The target is an acylphosphatase from a Flavobacteriales bacterium, and the sequence used may represent just one domain of the protein.

Target sequence: MIIHLNIKVHGKVQGVGFRKFAQRIANENSISGFCVNQIDGTVYLEIETTQMRADQFLEWMYRGSIMAKVSKIDVEPAKLEGFKYFEIRK

The binder is a nanobody of 118 residues, numbered sequentially along the chain rather than by an antibody convention.

Starting sequence: QVKLEESGGGLVQAGGSLRLSCAASGRTDSILFMGWFRQTPGKERELVAAIFWSSGSTHYADSVKGRFTISRDNAKSTVYLQMNSLKPEDTAVYYCAAFDSISYKTYWGPGTQVTVSS

The two are predicted to dock like this:
């Protein structure tokens, strides 16, 4: 069963290699979606994958890239969009 | 719902040790991870340590690696933070957090003060 999650990552998460980190984890686990920096300083992501892979992805997001400092992550389920790969937007 | 209660905070001299405990109660069967965050006035909360339920793996902030150890009690929904070689810069309010994979919500404890005097 494929699910869709909208994810917002808060903290010191822009300009620290976070989006490339997220893409690497997604590609290694066959997770589709995207990530993008937000004007408010957060990183926004949408992913489509199984529940188990989504849980593992969230664990990695909380760890963050080497220079990142994650303070919290907001998650909301949503309808499938049918992403085919994981991309960094903007 | 998940309820969290911290204990073990207090005042300690630099170089000393403290052990924090966090007990989770309520619906705890879908907790993905539990961890500790800390906050000083005027700064945002920062992750200190986390333990992930499915893998049993742990994660630490660079500033506490080698000094702090997170663990959990297999018989209870309780997480511990052993804080050794404490420094004045470790002074903060420490919050327990639990992330529930069904509701996608983070539950927070009320916080416990840790003060390290020089």

The site on the target spans a helix, running from Gln51 to Arg63, and neighboring strands that carry Ile3, Leu5, Val70 and Val75. All structures and effects on binding described here are computed, and however reasonable they seem, none has been measured. Each step mutates the best design so far, called the parent.

## Step 1: Phe33Trp and His59Tyr

Phe33Trp in CDR1 and His59Tyr in CDR2 together are predicted to be deleterious. Both enlarge an aromatic side chain, but neither the starting design nor the variant docks reliably, so contacts cannot explain the difference. The starting design remains the parent.

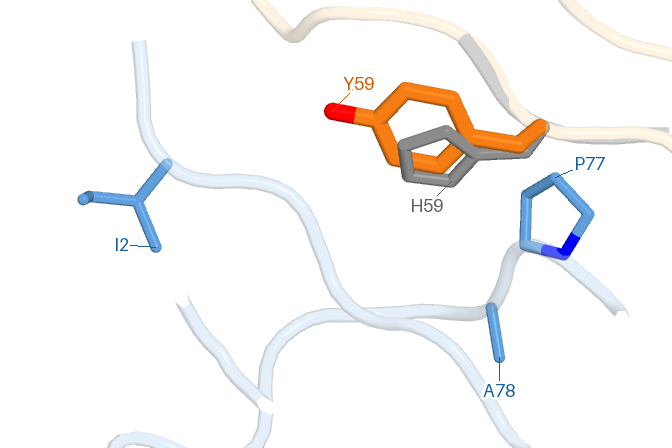
His59Tyr near target Ile2, Pro77 and Ala78, with the old binder overlaid on the new pose; in all close-ups the old side chain is gray, the new one orange and the target blue. Here and below, any dashes link polar atoms that lie close in one sampled model; some don't hold up in repeat predictions, and the text doesn't count them.

## Step 2: Ser55Ile and Phe99Glu

With Ser55Ile in CDR2 and Phe99Glu in CDR3, predicted affinity falls. One mutation replaces a hydroxyl with a branched hydrocarbon, and the other replaces a ring with a charge. There is still no dependable pose to interpret, and both are discarded.

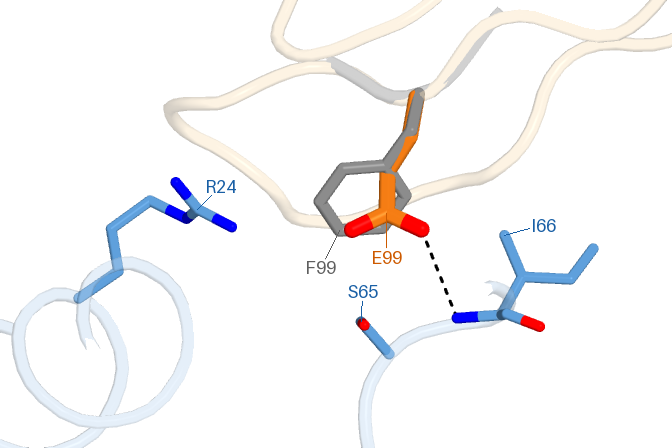
Phe99Glu near target Arg24, Ser65 and Ile66, with the old binder overlaid on the new pose.

## Step 3: Ser57Phe and Ser103Asn

The variant carrying Ser57Phe in CDR2 and Ser103Asn in CDR3 ranks higher. A defined complex now emerges, with Phe57 lying against Glu59, Tyr62 and Arg63 of the target helix. Unlike serine, a phenyl ring offers a broad face to a tyrosine and to the hydrocarbon stems of charged side chains. Asn103 makes no persistent contact, which suggests that Phe57 matters more, although the pair does not separate their effects. Both are carried forward.

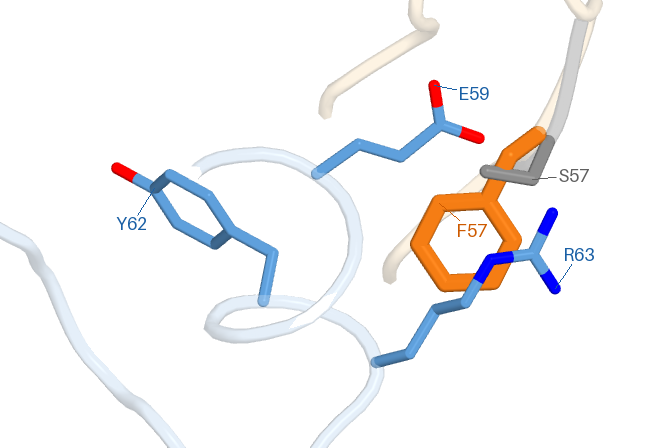
Ser57Phe beside target Glu59, Tyr62 and Arg63, with the old binder overlaid on the new pose.

## Step 4: Phe52Arg and Ser55Lys

Combining Phe52Arg and Ser55Lys in CDR2 makes predicted affinity fall sharply. In the parent, Phe52 rests on target Glu59 and Tyr62, while Ser55 hydrogen bonds to that same glutamate. Positive charges might seem natural partners for it, yet the variant no longer docks convincingly. Long, flexible side chains may be poor substitutes for a flat ring and a short hydrogen bond donor. Neither is kept.

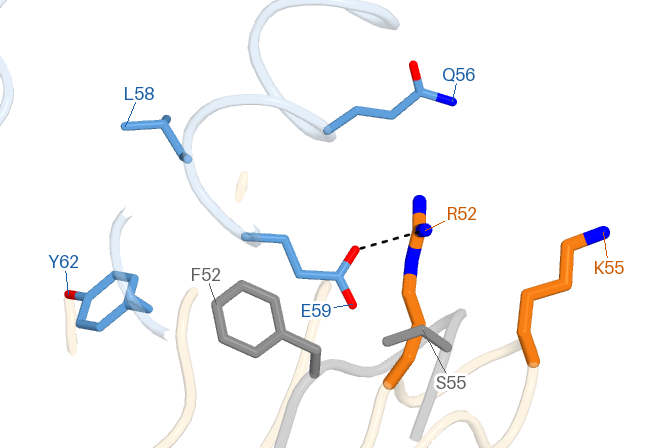
Phe52Arg and Ser55Lys with target Gln56, Leu58, Glu59 and Tyr62.

## Step 5: Phe33Leu and Phe57Ser

Phe33Leu, paired with the reversion Phe57Ser, ranks lower than the parent. Both original rings touch target Tyr62, and Phe57 also covers Glu59 and Arg63. Without them the pose becomes uncertain. Reduced coverage of the tyrosine is a plausible cause, though the loss cannot be assigned to either mutation. The parent stands.

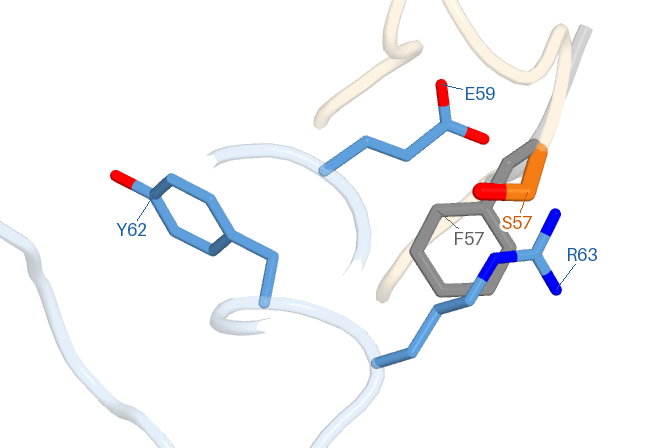
Phe57Ser beside target Glu59, Tyr62 and Arg63, with the variant overlaid on the parent's pose.

## Step 6: Ile102Ser

Ile102Ser in CDR3 is predicted to be beneficial. Neither side chain holds a stable contact with the target, so the interface offers no direct explanation. Serine may suit a solvent-facing position better, or may help the loop present its neighboring residues. This variant becomes the parent.

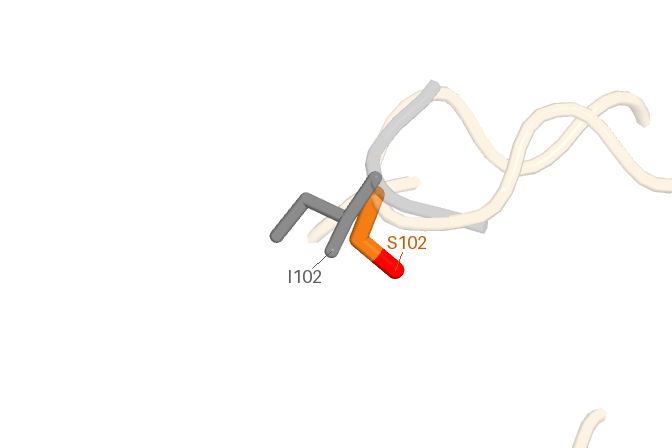
Ile102Ser, with no target residue near enough to be shown.

## Step 7: Phe33Ile and Phe52Leu

When Phe33Ile and Phe52Leu are introduced together, the design ranks far lower. The parent's Phe33 and Phe52 both meet target Tyr62, with Phe52 also reaching Glu59. The replacements are hydrophobic but smaller and not flat, and no reliable pose survives. Hydrophobicity alone therefore seems insufficient at one or both positions, and the phenylalanines stay.

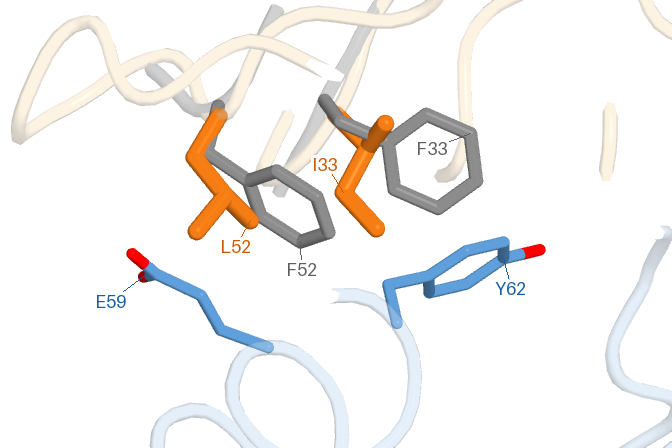
Phe52Leu and Phe33Ile near target Glu59 and Tyr62, with the variant overlaid on the parent's pose.

## Step 8: Phe57Ile

Predicted affinity falls with Phe57Ile. Isoleucine keeps the contact with target Arg63 but gives up Glu59 and Tyr62, and the binder shifts. In the new position, binder Leu32 touches target Glu59, binder Phe37 meets Ser71, and binder Phe52 reaches Arg63. However, binder His59 loses its packing against target Tyr62 and its hydrogen bonds to the backbone of Tyr62 and Val70. The new contacts apparently do not repay these losses, and Phe57 is retained.

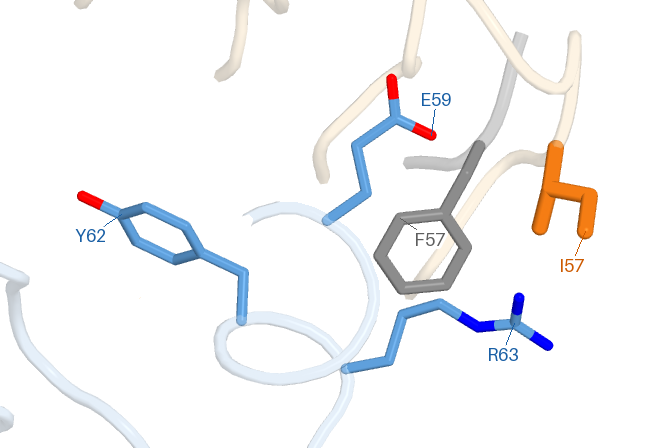
Phe57Ile with target Glu59, Tyr62 and Arg63.

## Step 9: Phe57His and Ser101Leu

Phe57His with Ser101Leu is predicted to be strongly deleterious. Histidine puts a smaller, more polar ring where Phe57 covers the target helix. In CDR3, Ser101 hydrogen bonds to target Asp55 and, through its backbone, to Gln51, and leucine has no hydroxyl to offer the aspartate. Either change could account for the loss of a well-defined complex, and both are dropped.

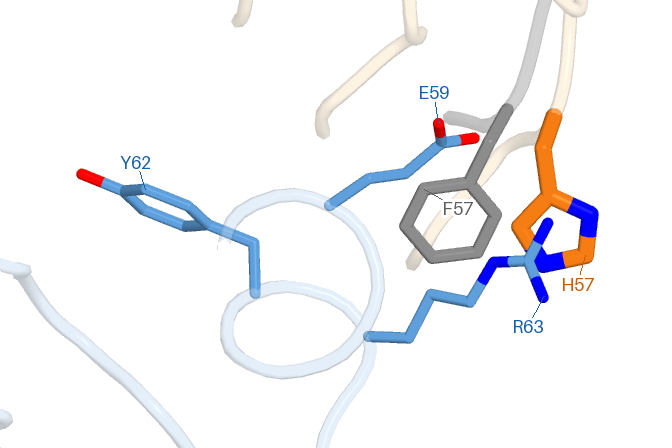
Phe57His with target Glu59, Tyr62 and Arg63.

## Step 10: Phe52Leu

On its own, Phe52Leu lowers predicted affinity steeply. The parent's ring lies across target Glu59 and Tyr62, whereas the leucine variant finds no dependable placement. This mutation is thus sufficient for a loss like that in step 7, leaving the effect of Phe33Ile unknown. The size and flatness of Phe52 probably matter, and it remains in place.

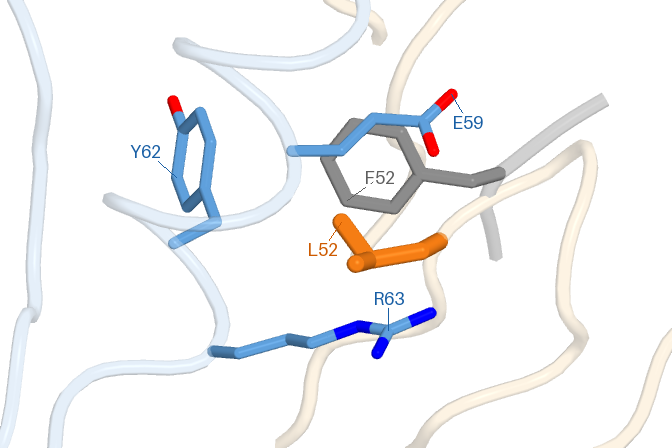
Phe52Leu with target Glu59, Tyr62 and Arg63.

## Step 11: Phe57Tyr

The Phe57Tyr variant ranks far below the parent. Only a hydroxyl is added to the ring that contacts target Glu59, Tyr62 and Arg63, yet the docking becomes unreliable. The hydroxyl may lack room, or may be buried without a partner. Aromatic character alone is evidently not enough here, and the parent is unchanged.

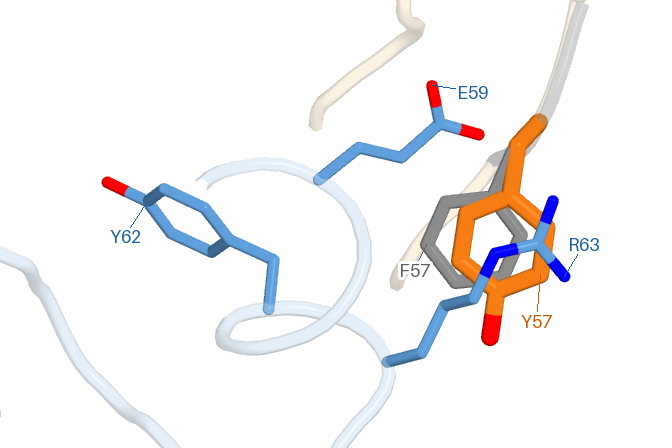
Phe57Tyr beside target Glu59, Tyr62 and Arg63, with the variant overlaid on the parent's pose.

## Step 12: Ser54Arg

Predicted affinity rises with Ser54Arg in CDR2. The serine has no lasting contact with the target, and the arginine only grazes Met52. So slight a contact explains little. A positive charge may complement the helix that bears target Asp55 and Glu59, although no salt bridge is seen. Arg54 is carried forward.

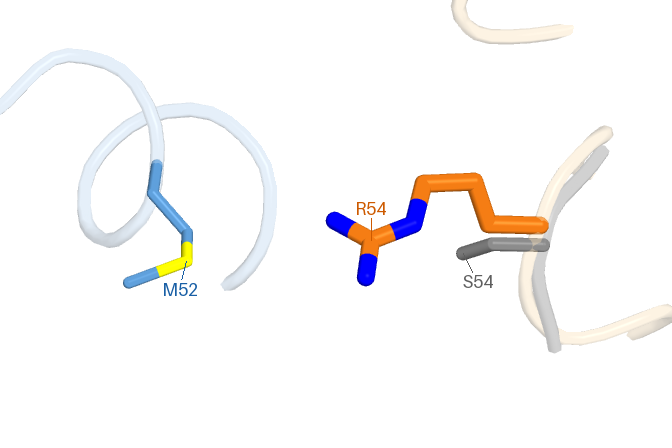
Ser54Arg near target Met52.

## Step 13: Thr58Ala and Phe99Leu

Together, Thr58Ala in CDR2 and Phe99Leu in CDR3 are predicted to be beneficial. Binder position 58 has no regular contact before or after. Leu99 gives up the contact that Phe99 makes with target Val75, and binder Asp62 leaves target Lys69. In exchange, binder Ser101 gains a hydrogen bond to Gln51, while binder Tyr104 gains packing against Ile3 and a hydrogen bond to Asp55. A smaller residue at 99 may let CDR3 settle more closely, but neither mutation is tested alone. Both enter the parent.

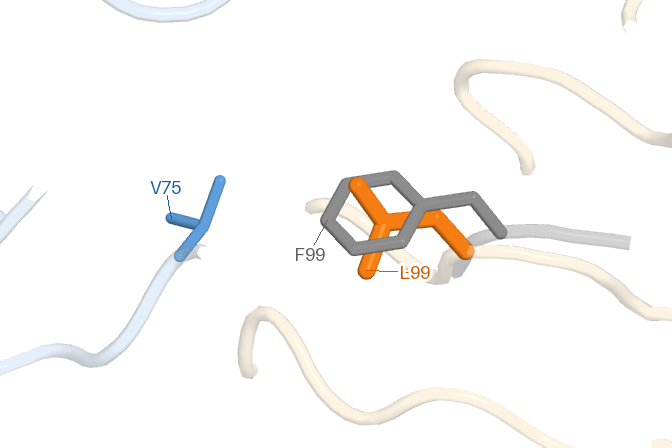
Phe99Leu near target Val75.

## Step 14: Phe57Ile

Repeated in the current parent, Phe57Ile is predicted to be strongly deleterious. Isoleucine again reaches only target Arg63, leaving Glu59 and Tyr62. Binder His59 gains a contact with Arg63 but loses both its packing and its hydrogen bond at target Val70, and binder Ser101 loses a hydrogen bond to Gln51. As in step 8, the ring appears to support contacts beyond its own, so Phe57 stays.

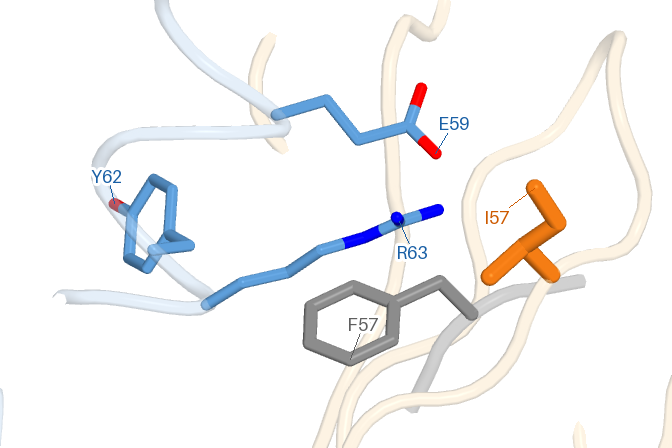
Phe57Ile in the current parent, with target Glu59, Tyr62 and Arg63.

## Step 15: Leu32Lys and Tyr104Trp

With Leu32Lys in CDR1 and Tyr104Trp in CDR3, the design ranks much lower. Leu32 lies against target Asp55 and Leu58. Tyr104 fits a nonpolar patch formed by target Ile3, Leu5, Leu58, Val75 and Pro77 while hydrogen bonding to Asp55. Lysine brings a charge near that patch, and tryptophan adds bulk while removing the hydroxyl. Either could explain why the pose is no longer secure, and neither is adopted.

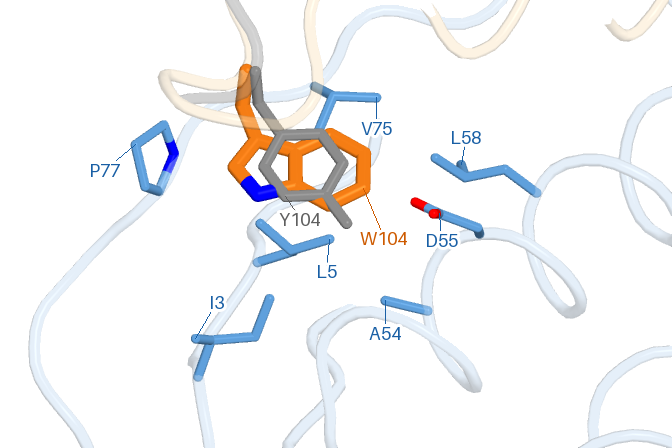
Tyr104Trp with target Ile3, Leu5, Ala54, Asp55, Leu58, Val75 and Pro77.

## Step 16: Leu32Asn and Phe52His

Leu32Asn and Phe52His together bring a large fall in predicted affinity. Smaller, polar side chains replace the leucine on target Asp55 and Leu58 and the phenylalanine on Glu59 and Tyr62, and no convincing complex remains. Weaker nonpolar packing along the helix is a likely reason, though the two effects are not separated. The parent is kept.

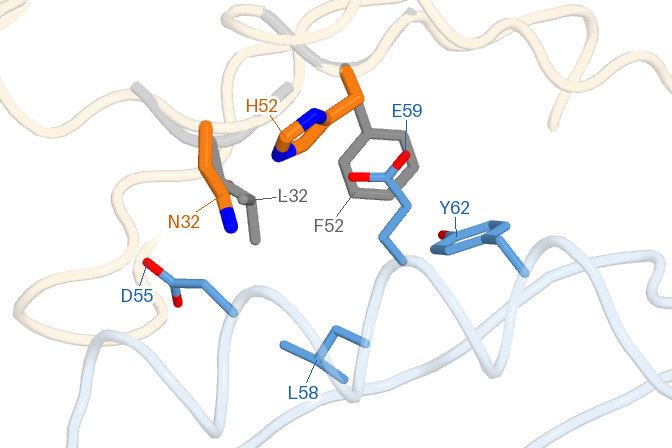
Phe52His and Leu32Asn near target Asp55, Leu58, Glu59 and Tyr62, with the variant overlaid on the parent's pose.

## The resulting design

The best design is that of step 13, which carries Ser54Arg, Ser57Phe, Thr58Ala, Phe99Leu, Ile102Ser and Ser103Asn. It ranks far higher than the starting nanobody, and its interface is predicted with confidence.

Final sequence: QVKLEESGGGLVQAGGSLRLSCAASGRTDSILFMGWFRQTPGKERELVAAIFWRSGFAHYADSVKGRFTISRDNAKSTVYLQMNSLKPEDTAVYYCAALDSSNYKTYWGPGTQVTVSS

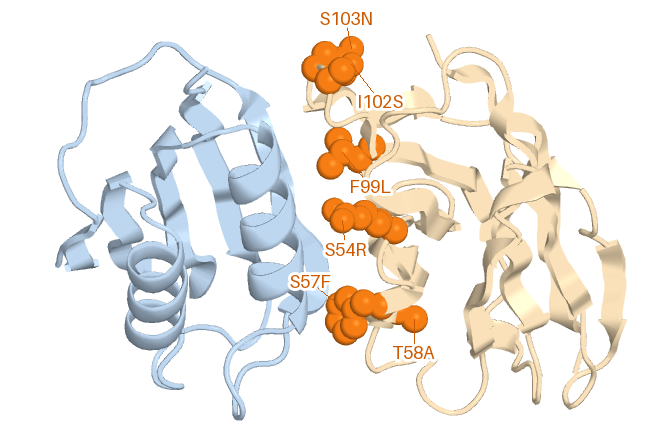
The complete final complex, with the target pale blue, the binder pale orange and the side chains that differ from the start as orange spheres.

## What the target asks of a binder

The predictions favor a cluster of binder rings, Phe33, Phe52, Phe57 and His59, around target Tyr62. The evidence is clearest for phenylalanine at 52 and 57, where single substitutions lower predicted affinity. Binder His59 also hydrogen bonds to the backbone of target Val70, and framework Leu47 contacts target Lys72.

Around target Leu58, the models favor nonpolar Leu32 and Tyr104, whose ring covers the hydrophobic patch while also forming a hydrogen bond to Asp55. Small hydroxyl residues serve the polar groups of the helix, with binder Ser55 engaging Glu59 and binder Ser101 engaging Gln51 and Asp55. Support for these choices comes from contacts and paired mutations, so it is less direct. At the margins, Arg54 and Ser102 each raise predicted affinity despite making little or no contact.

The changes to avoid, on these predictions, are leucine at 52 and isoleucine or tyrosine at 57. Polar or charged replacements at 32 and 52 and tryptophan at 104 are also suspect, though tested only in pairs. The acidic residues of the target helix seem better met by flat packing and short hydrogen bonds than by positive charges placed within the core of the interface.